Our target is a DUF3558 domain-containing protein from an unclassified Sphingomonas: MLALVALSGCSAPATSNDTAASASTQAESKGTGFNAADACAILPGDKVSAAFGEVVSGAELGMVAPGTAETAAFSQCTYRFASGAMVTFFARQSPVPDNTTEAMQRTKDALVDNLGATIEPVPGLGKDAFWTDQMNQLHVFIGEDRYIFFTSMKPPAGSKPREAMMTLAKSLAG

We start from this nanobody: QVQLVESGGGLVQAGGSLRLSCAASGSISGYLVTGWYRQAPGKQRELVAAIAIDGRINYADSVKGRFTLSRDNAKNTVYLQMNSLKPEDTAVYYCNVFNGVSYWGQGTQVTVSS

Predicted starting complex, target first:
């Protein structure tokens, strides 16, 4: 099927005049490397392979919410390893600076009260970070508007899931 | 572990309304994301509406202003009020809750005839 997306990728001589400087591709690196609606693109499988010590055999994007000027974007990537192990990565970006102390605490409280999690602080990572042992999850709030977490109920054998997740998170938070 | 059962779908004329319900077998108040997705034949499953644990609600642009998501934690139920329905809203609607693992219902068909 022809996906004739009529994108004017090629550009034109579309003048650089007074017309709203539609400076085209400059946007490609303007801090948009964190596309929360595409978690699989944020962490390509080869980075996950390197962190966990086993080759990722597949990555599946799901739970996509594209976000708007008024609502957060989010998605989840599920990385599958040939061994049958699995790791998931969730990413969220808010259009407003909603990583407030109260909002971050509300997330922790919900994990404790409703899911039986225990919260272990992880200092020095993002704006705030913590580990939950119930589901092998690392949660990281990054700056004022981004939130990620990893879950690994069946991590690759011989891996150190917490260390692997911290390595990946540092690459995103820093 | 949690089971989700959707209901309220059916056939409706364009311009009409339906209310979908999703009953959960256990507490839903602690899930990080709860909401509705839909899938039309030959298309990928897409967001309709989702509420995060902090109470903020995402709506797809195509339904904003027409659909309202709500949650009754005492009844472990999530609702989707769908007004001003259009033929392009025809799809199977799925309830979802998420805490690092996604749980989905079996889906309920909504068909909007012109």
């Amino acid at each position: 099927m022809l996906a004739l997306v009529a994108l004017s990728g090629c550009s034109a001589p579309a003048t650089s005049n007074d017309t709203a400087a539609s400076a085209s591709t400059q946007a490609e690196s303007k801090g948009t490397g964190f596309n929360a609606a595409d978690a699989c693109a944020i962490l390509p499988g080869d980075k996950v392979s390197a962190a966990f010590g086993e080759v990722v055999s597949g990555a599946e994007l799901g739970m996509v919410a594209p976000g708007t000027a008024e609502t957060a974007a989010f998605s989840q990537c599920t990385y599958r390893f040939a061994s049958g192990a699995m790791v998931t990565f969730f990413a969220r970006q808010s259009p407003v600076p909603d990583n407030t102390t109260e909002a971050m605490q509300r997330t922790k409280d919900a994990l404790v009260d409703n899911l039986g999690a225990t919260i272990e602080p992880v200092p020095g990572l993002g704006k705030d970070a913590f580990w939950t042992d119930q589901m092998n999850q690392l949660h990281v709030f990054i700056g004022e508007d981004r939130y990620i977490f990893f879950t690994s109920m069946k991590p690759p054998a011989g891996s150190k899931p917490r260390e692997a997740m911290m390595t990946l998170a540092k690459s995103l938070a820093g | 572990q949690v089971q989700l059962v959707e209901s309220g779908g059916g056939l409706v004329q364009a311009g009409g309304s339906l209310r979908l319900s999703c009953a959960a077998s256990g507490s839903i108040s602690g899930y990080l994301v709860t909401g509705w997705y839909r899938q039309a034949p030959g298309k990928q499953r897409e967001l309709v509406a989702a509420i995060a644990i902090d109470g903020r609600i995402n709506y797809a642009d195509s339904v904003k202003g027409r659909f309202t998501l709500s949650r009754d934690n005492a009844k472990n139920t999530v609702y989707l009020q769908m007004n001003s329905l259009k033929p392009e809203d025809t799809a199977v609607y799925y309830c979802n809750v998420f805490n690092g693992v996604s749980y989905w219902g079996q889906g309920t068909q909504v068909t909007v005839s012109s």

All the structures and binding effects that follow are predicted by computation, and none has been measured at the bench.

The first trial is V33I, in CDR1 of the binder, numbering straight along each chain. With V33I, predicted binding improves. The valine rests against M63, F74 and F90 of the target, and the isoleucine keeps the same company. These are all hydrophobic side chains, so one more carbon probably fills the space among them more snugly. We keep V33I, and this design becomes the parent sequence, the one we build on and compare against.

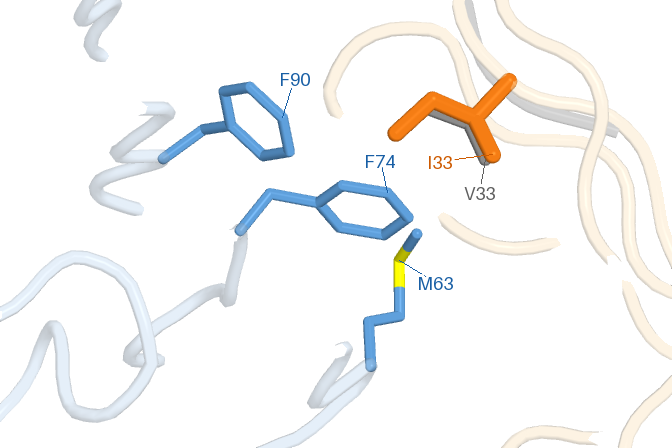
V33I beside target residues M63, F74 and F90, with the old side chain in gray, the new one in orange and the target's residues in blue. The close-ups each come from a single predicted structure, whose polar contacts are dashed; some don't hold up in repeat predictions, and the text doesn't count them.

Now to CDR3. With G100Y, the modelled hold of the binder on the target loosens. The glycine backbone forms hydrogen bonds to the target's Q76 and T88. Tyrosine keeps the bond to T88 and lays its ring against M135, T151 and M153, but the Q76 bond goes, as does the one from the backbone of binder N99 to target Q137. The added packing apparently cannot pay for those bonds, and the parent sequence stands.

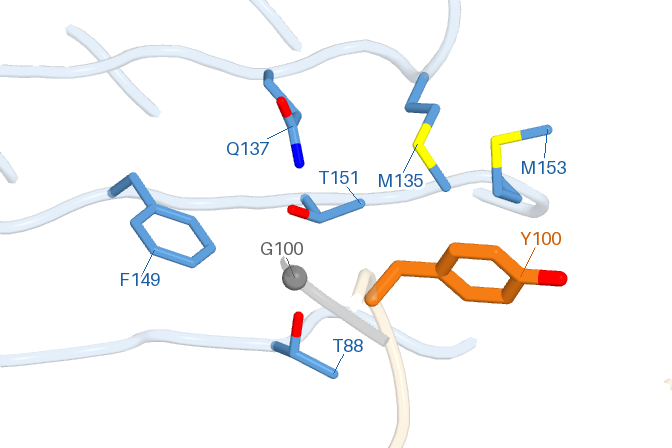
G100Y with target residues T88, M135, Q137, F149, T151 and M153.

We stay in CDR3. With N96Y, the computed affinity of the binder for the target falls sharply. The asparagine only grazes the target's M63, whereas the tyrosine settles against it. Meanwhile, binder N99 loses both its contact with target M135 and its backbone hydrogen bond to Q137. Making room for the ring may push the rest of the loop out of place.

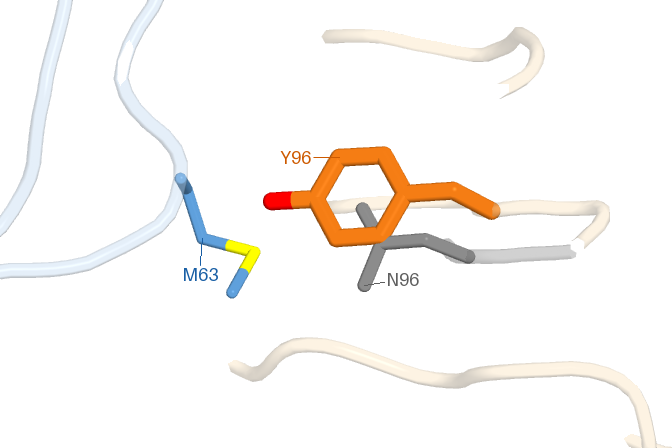
N96Y next to the target's M63.

Introduce F98I, in the same loop, and what you get is a steep decline in predicted binding. The phenylalanine lies among M63, Q76, F90 and F149 of the target. The isoleucine variant cannot be placed on the target reliably, so we have no new contacts to inspect. A reasonable inference is that a broad, flat ring spans this largely hydrophobic patch in a way that a smaller, branched side chain cannot.

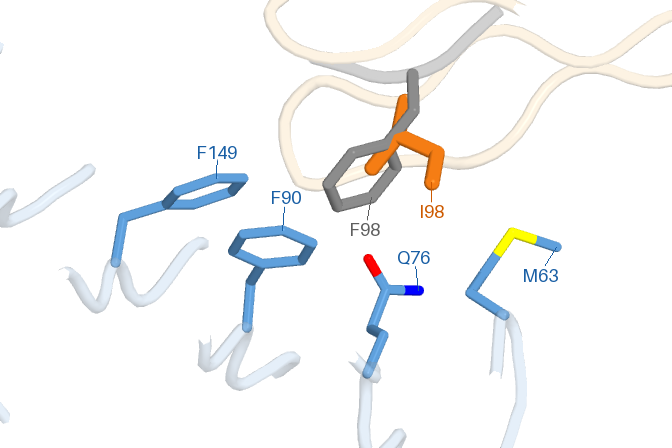
F98I with target residues M63, Q76, F90 and F149.

With S102R in place, farther along CDR3, the binder is predicted to underperform the parent sequence by a wide margin. The serine sits just within reach of the target's M63 and Q76. With arginine, the modelled complex is too uncertain to read. A long, charged side chain may be hard to accommodate beside M63, but that is conjecture.

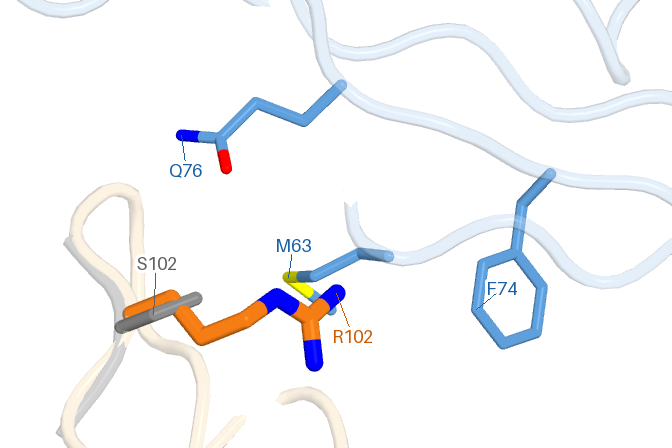
The S102R variant laid onto the pose of the parent sequence, with target residues M63, F74 and Q76.

Back in CDR1, take the L32S variant versus the parent sequence: the variant is expected to bind more weakly. Leucine touches the target's F149, and so does serine, so the contacts alone do not explain the drop. Presumably a small, polar side chain offers that aromatic ring less hydrophobic surface. The parent sequence still carries only V33I.

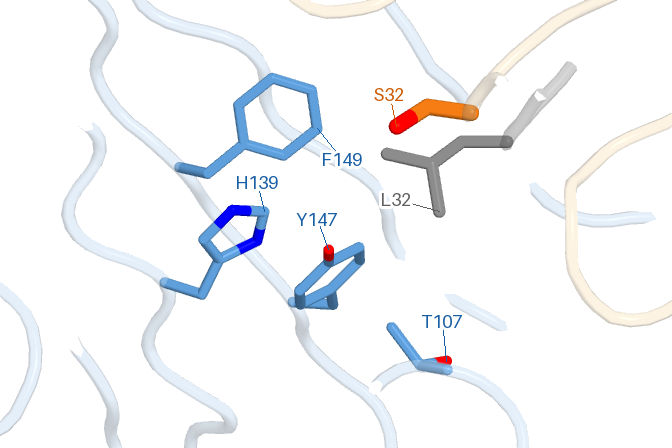
L32S with target residues T107, H139, Y147 and F149.

Over to CDR2. With D54F, predicted binding improves greatly. The aspartate sits close to the target's D98, one negative charge facing another. The phenylalanine nestles against R92, D98, A103 and F141 of the target. Other contacts appear as well: binder Y31 meets target N114, binder I53 meets target R106, and binder N99 forms a hydrogen bond to N114. Relief of the repulsion and the new packing probably both contribute, though this trial cannot separate them. D54F joins the parent sequence.

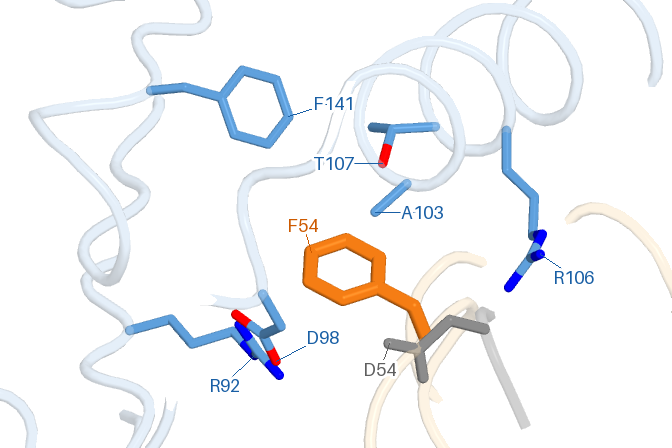
D54F among target residues R92, D98, A103, R106, T107 and F141.

With G30F, in CDR1, the binder's computed hold on the target loosens. The glycine is on the fringe of the interface, brushing the target's A110 and N114, and the phenylalanine manages only a glancing contact with N114. The contacts tell us little here. The ring finds nowhere to bury itself, and the loop may miss the flexibility of glycine.

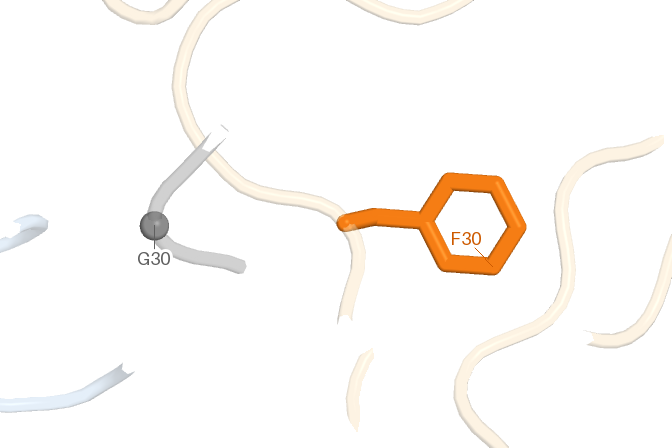
G30F with the old binder laid onto the new pose, and no target residue near enough to be drawn.

With N58R, in CDR2, the predicted affinity for the target falls a long way. The asparagine lies against the target's T71 and forms hydrogen bonds to that residue and to the backbone of A72. The arginine variant yields no trustworthy arrangement of the two proteins. It seems likely that a short amide has the reach and geometry for this target loop, and that arginine overshoots.

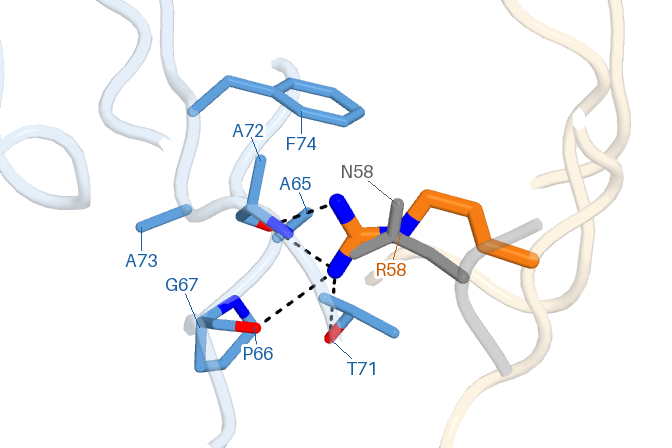
N58R with nearby target residues, including A65, T71, A72 and F74.

Return to CDR1, introduce G30E, and what you get is a large decline in modelled binding. The glutamate makes fuller contact with the target's A110 than glycine does. But binder Y31 comes away from target N114, binder I53 comes away from target R106, and binder N58 loses its hydrogen bond to target T71. Since an aromatic and an acidic side chain both fare worse here, the loop may depend on the small size or backbone freedom of glycine.

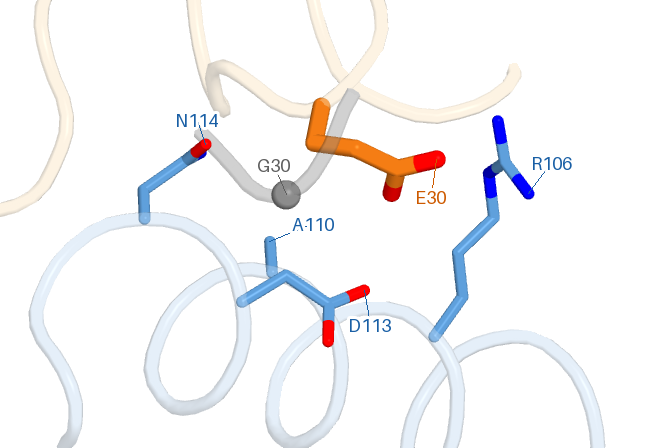
G30E with target residues R106, A110, D113 and N114.

With I33L in place, also in CDR1, the binder appears in the predictions to underperform the parent sequence. Isoleucine reaches the target's M63, F74 and F90, while leucine keeps only the phenylalanines. Binder L32 also loses touch with target L111, and Y37, in the binder's framework, loses its hydrogen bond to the backbone of M63. Leucine and isoleucine are the same size, so this points to shape. Of the three residues seen here, isoleucine alone combines a branch next to the backbone with extra reach, and it stays.

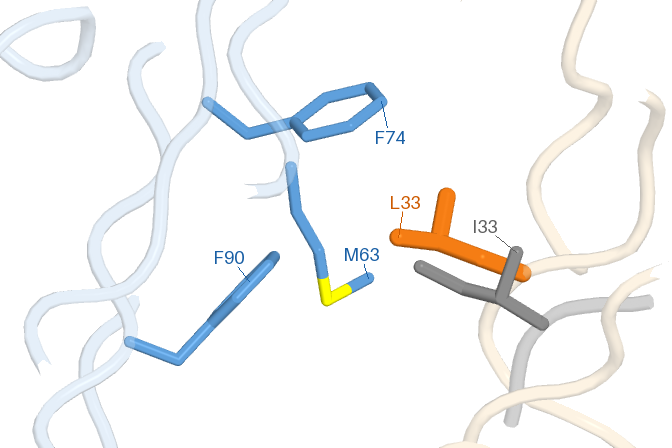
I33L beside target residues M63, F74 and F90.

So, in CDR2, the I53V variant versus the parent sequence: the variant is predicted to bind tighter. Isoleucine presses on R106 and A110 in a target helix, whereas valine merely skims R106, T107 and A110. Next door, binder F54 gains a contact with target Y147. Trimming one side chain may let the neighboring ring seat itself better. We carry I53V forward, along with V33I and D54F.

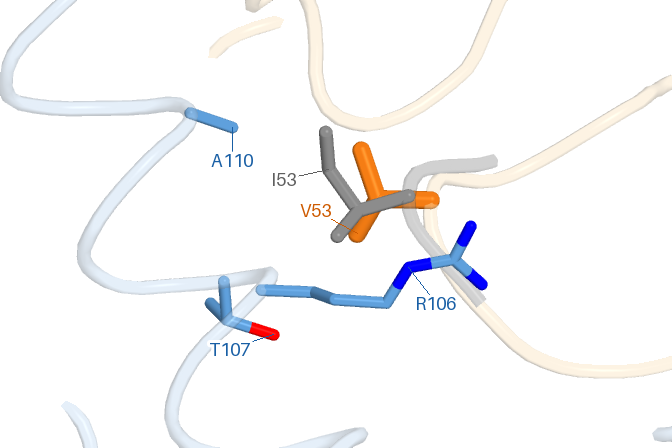
I53V with target residues R106, T107 and A110.

With S29Q, in CDR1, computed binding holds about steady. Serine has only a faint contact with the target's N114, and the same is true of glutamine. This position seems too peripheral for an exchange of polar side chains to matter, and the parent sequence keeps its serine.

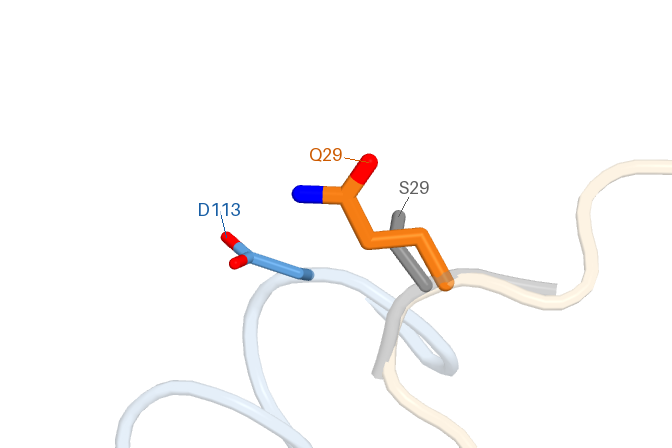
S29Q with the target's D113.

With G100S, in CDR3, the predicted hold on the target loosens considerably. Serine gains a contact with the target's T151, but gives up the backbone hydrogen bonds that glycine makes to Q76 and T88. Binder N99 loses its backbone bond to target Q137, and binder L32 and V101 part from target L111 and M135, respectively. Serine and tyrosine both disturb these backbone bonds, which suggests that the loop needs a conformation or a close approach that glycine allows best.

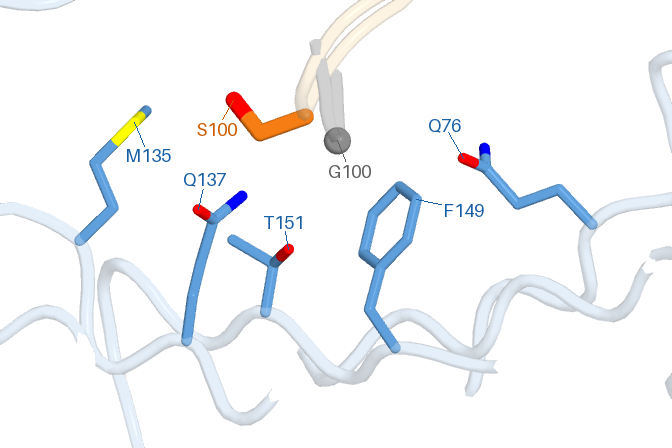
G100S with target residues Q76, M135, Q137, F149 and T151.

With V53W, in CDR2, the expected affinity of the binder for the target falls steeply. Where valine hardly meets the target helix, tryptophan leans on T107 and forms a hydrogen bond to it. Binder F54, however, loses its contacts with the target's D98, F141 and Y147. Valine, isoleucine and tryptophan now tell a consistent story: the bulkier this residue, the less well its neighbor seems to sit. We keep the valine.

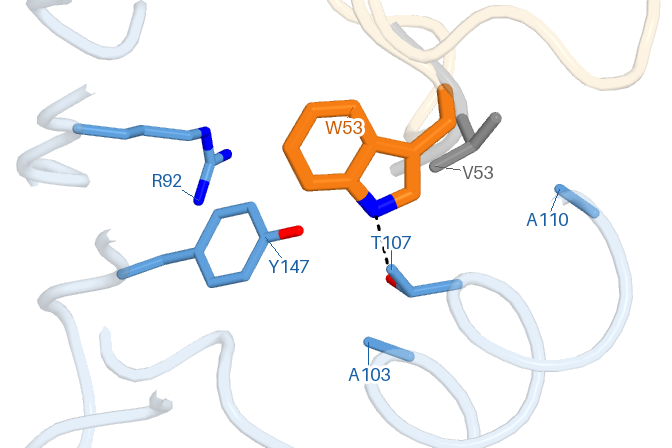
V53W with target residues R92, A103, T107, A110 and Y147.

The best design overall is V33I/I53V/D54F. It is predicted to bind far better than the starting nanobody, and its interface is modelled with confidence. Here is its sequence: QVQLVESGGGLVQAGGSLRLSCAASGSISGYLITGWYRQAPGKQRELVAAIAVFGRINYADSVKGRFTLSRDNAKNTVYLQMNSLKPEDTAVYYCNVFNGVSYWGQGTQVTVSS

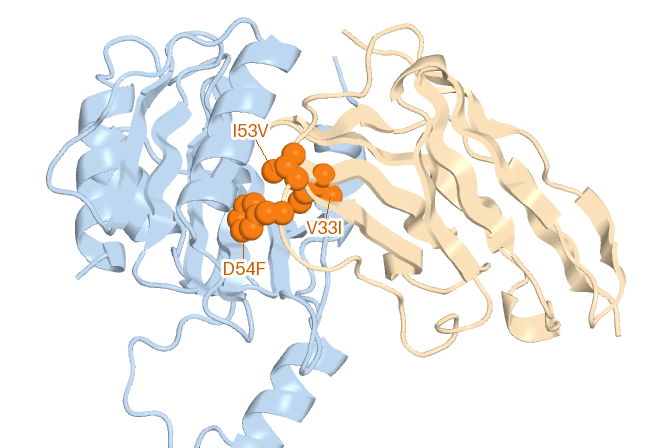
The whole final complex, with the target in pale blue, the binder in pale orange and the side chains of V33I/I53V/D54F as orange spheres.

So what does this target want from a binder? The predictions favor well-fitted hydrophobic side chains over its M63, F74, F90 and F149: isoleucine at binder position 33, phenylalanine at 98, and leucine at 32, which also reaches target L111. At binder position 54 they strongly favor phenylalanine, lying against the target's R92, D98, A103, F141 and Y147, with a modest valine beside it at 53.

Around that packing, they favor keeping the polar contacts: a short amide at binder position 58 for target T71 and A72, and glycine at 100, with the CDR3 backbone bonded to target Q76, T88 and Q137. The final model also has binder Y37 bonded to the backbone of target M63 and binder R56 in a salt bridge with target E70, though no substitution tests either position.

The predictions disfavor a negative charge facing the target's D98, replacing the binder's glycines at 30 and 100, and large side chains at binder positions 53, 58, 96 and 102. Above all, they disfavor a new contact that comes at the cost of the CDR3 backbone hydrogen bonds or the packing of binder F54.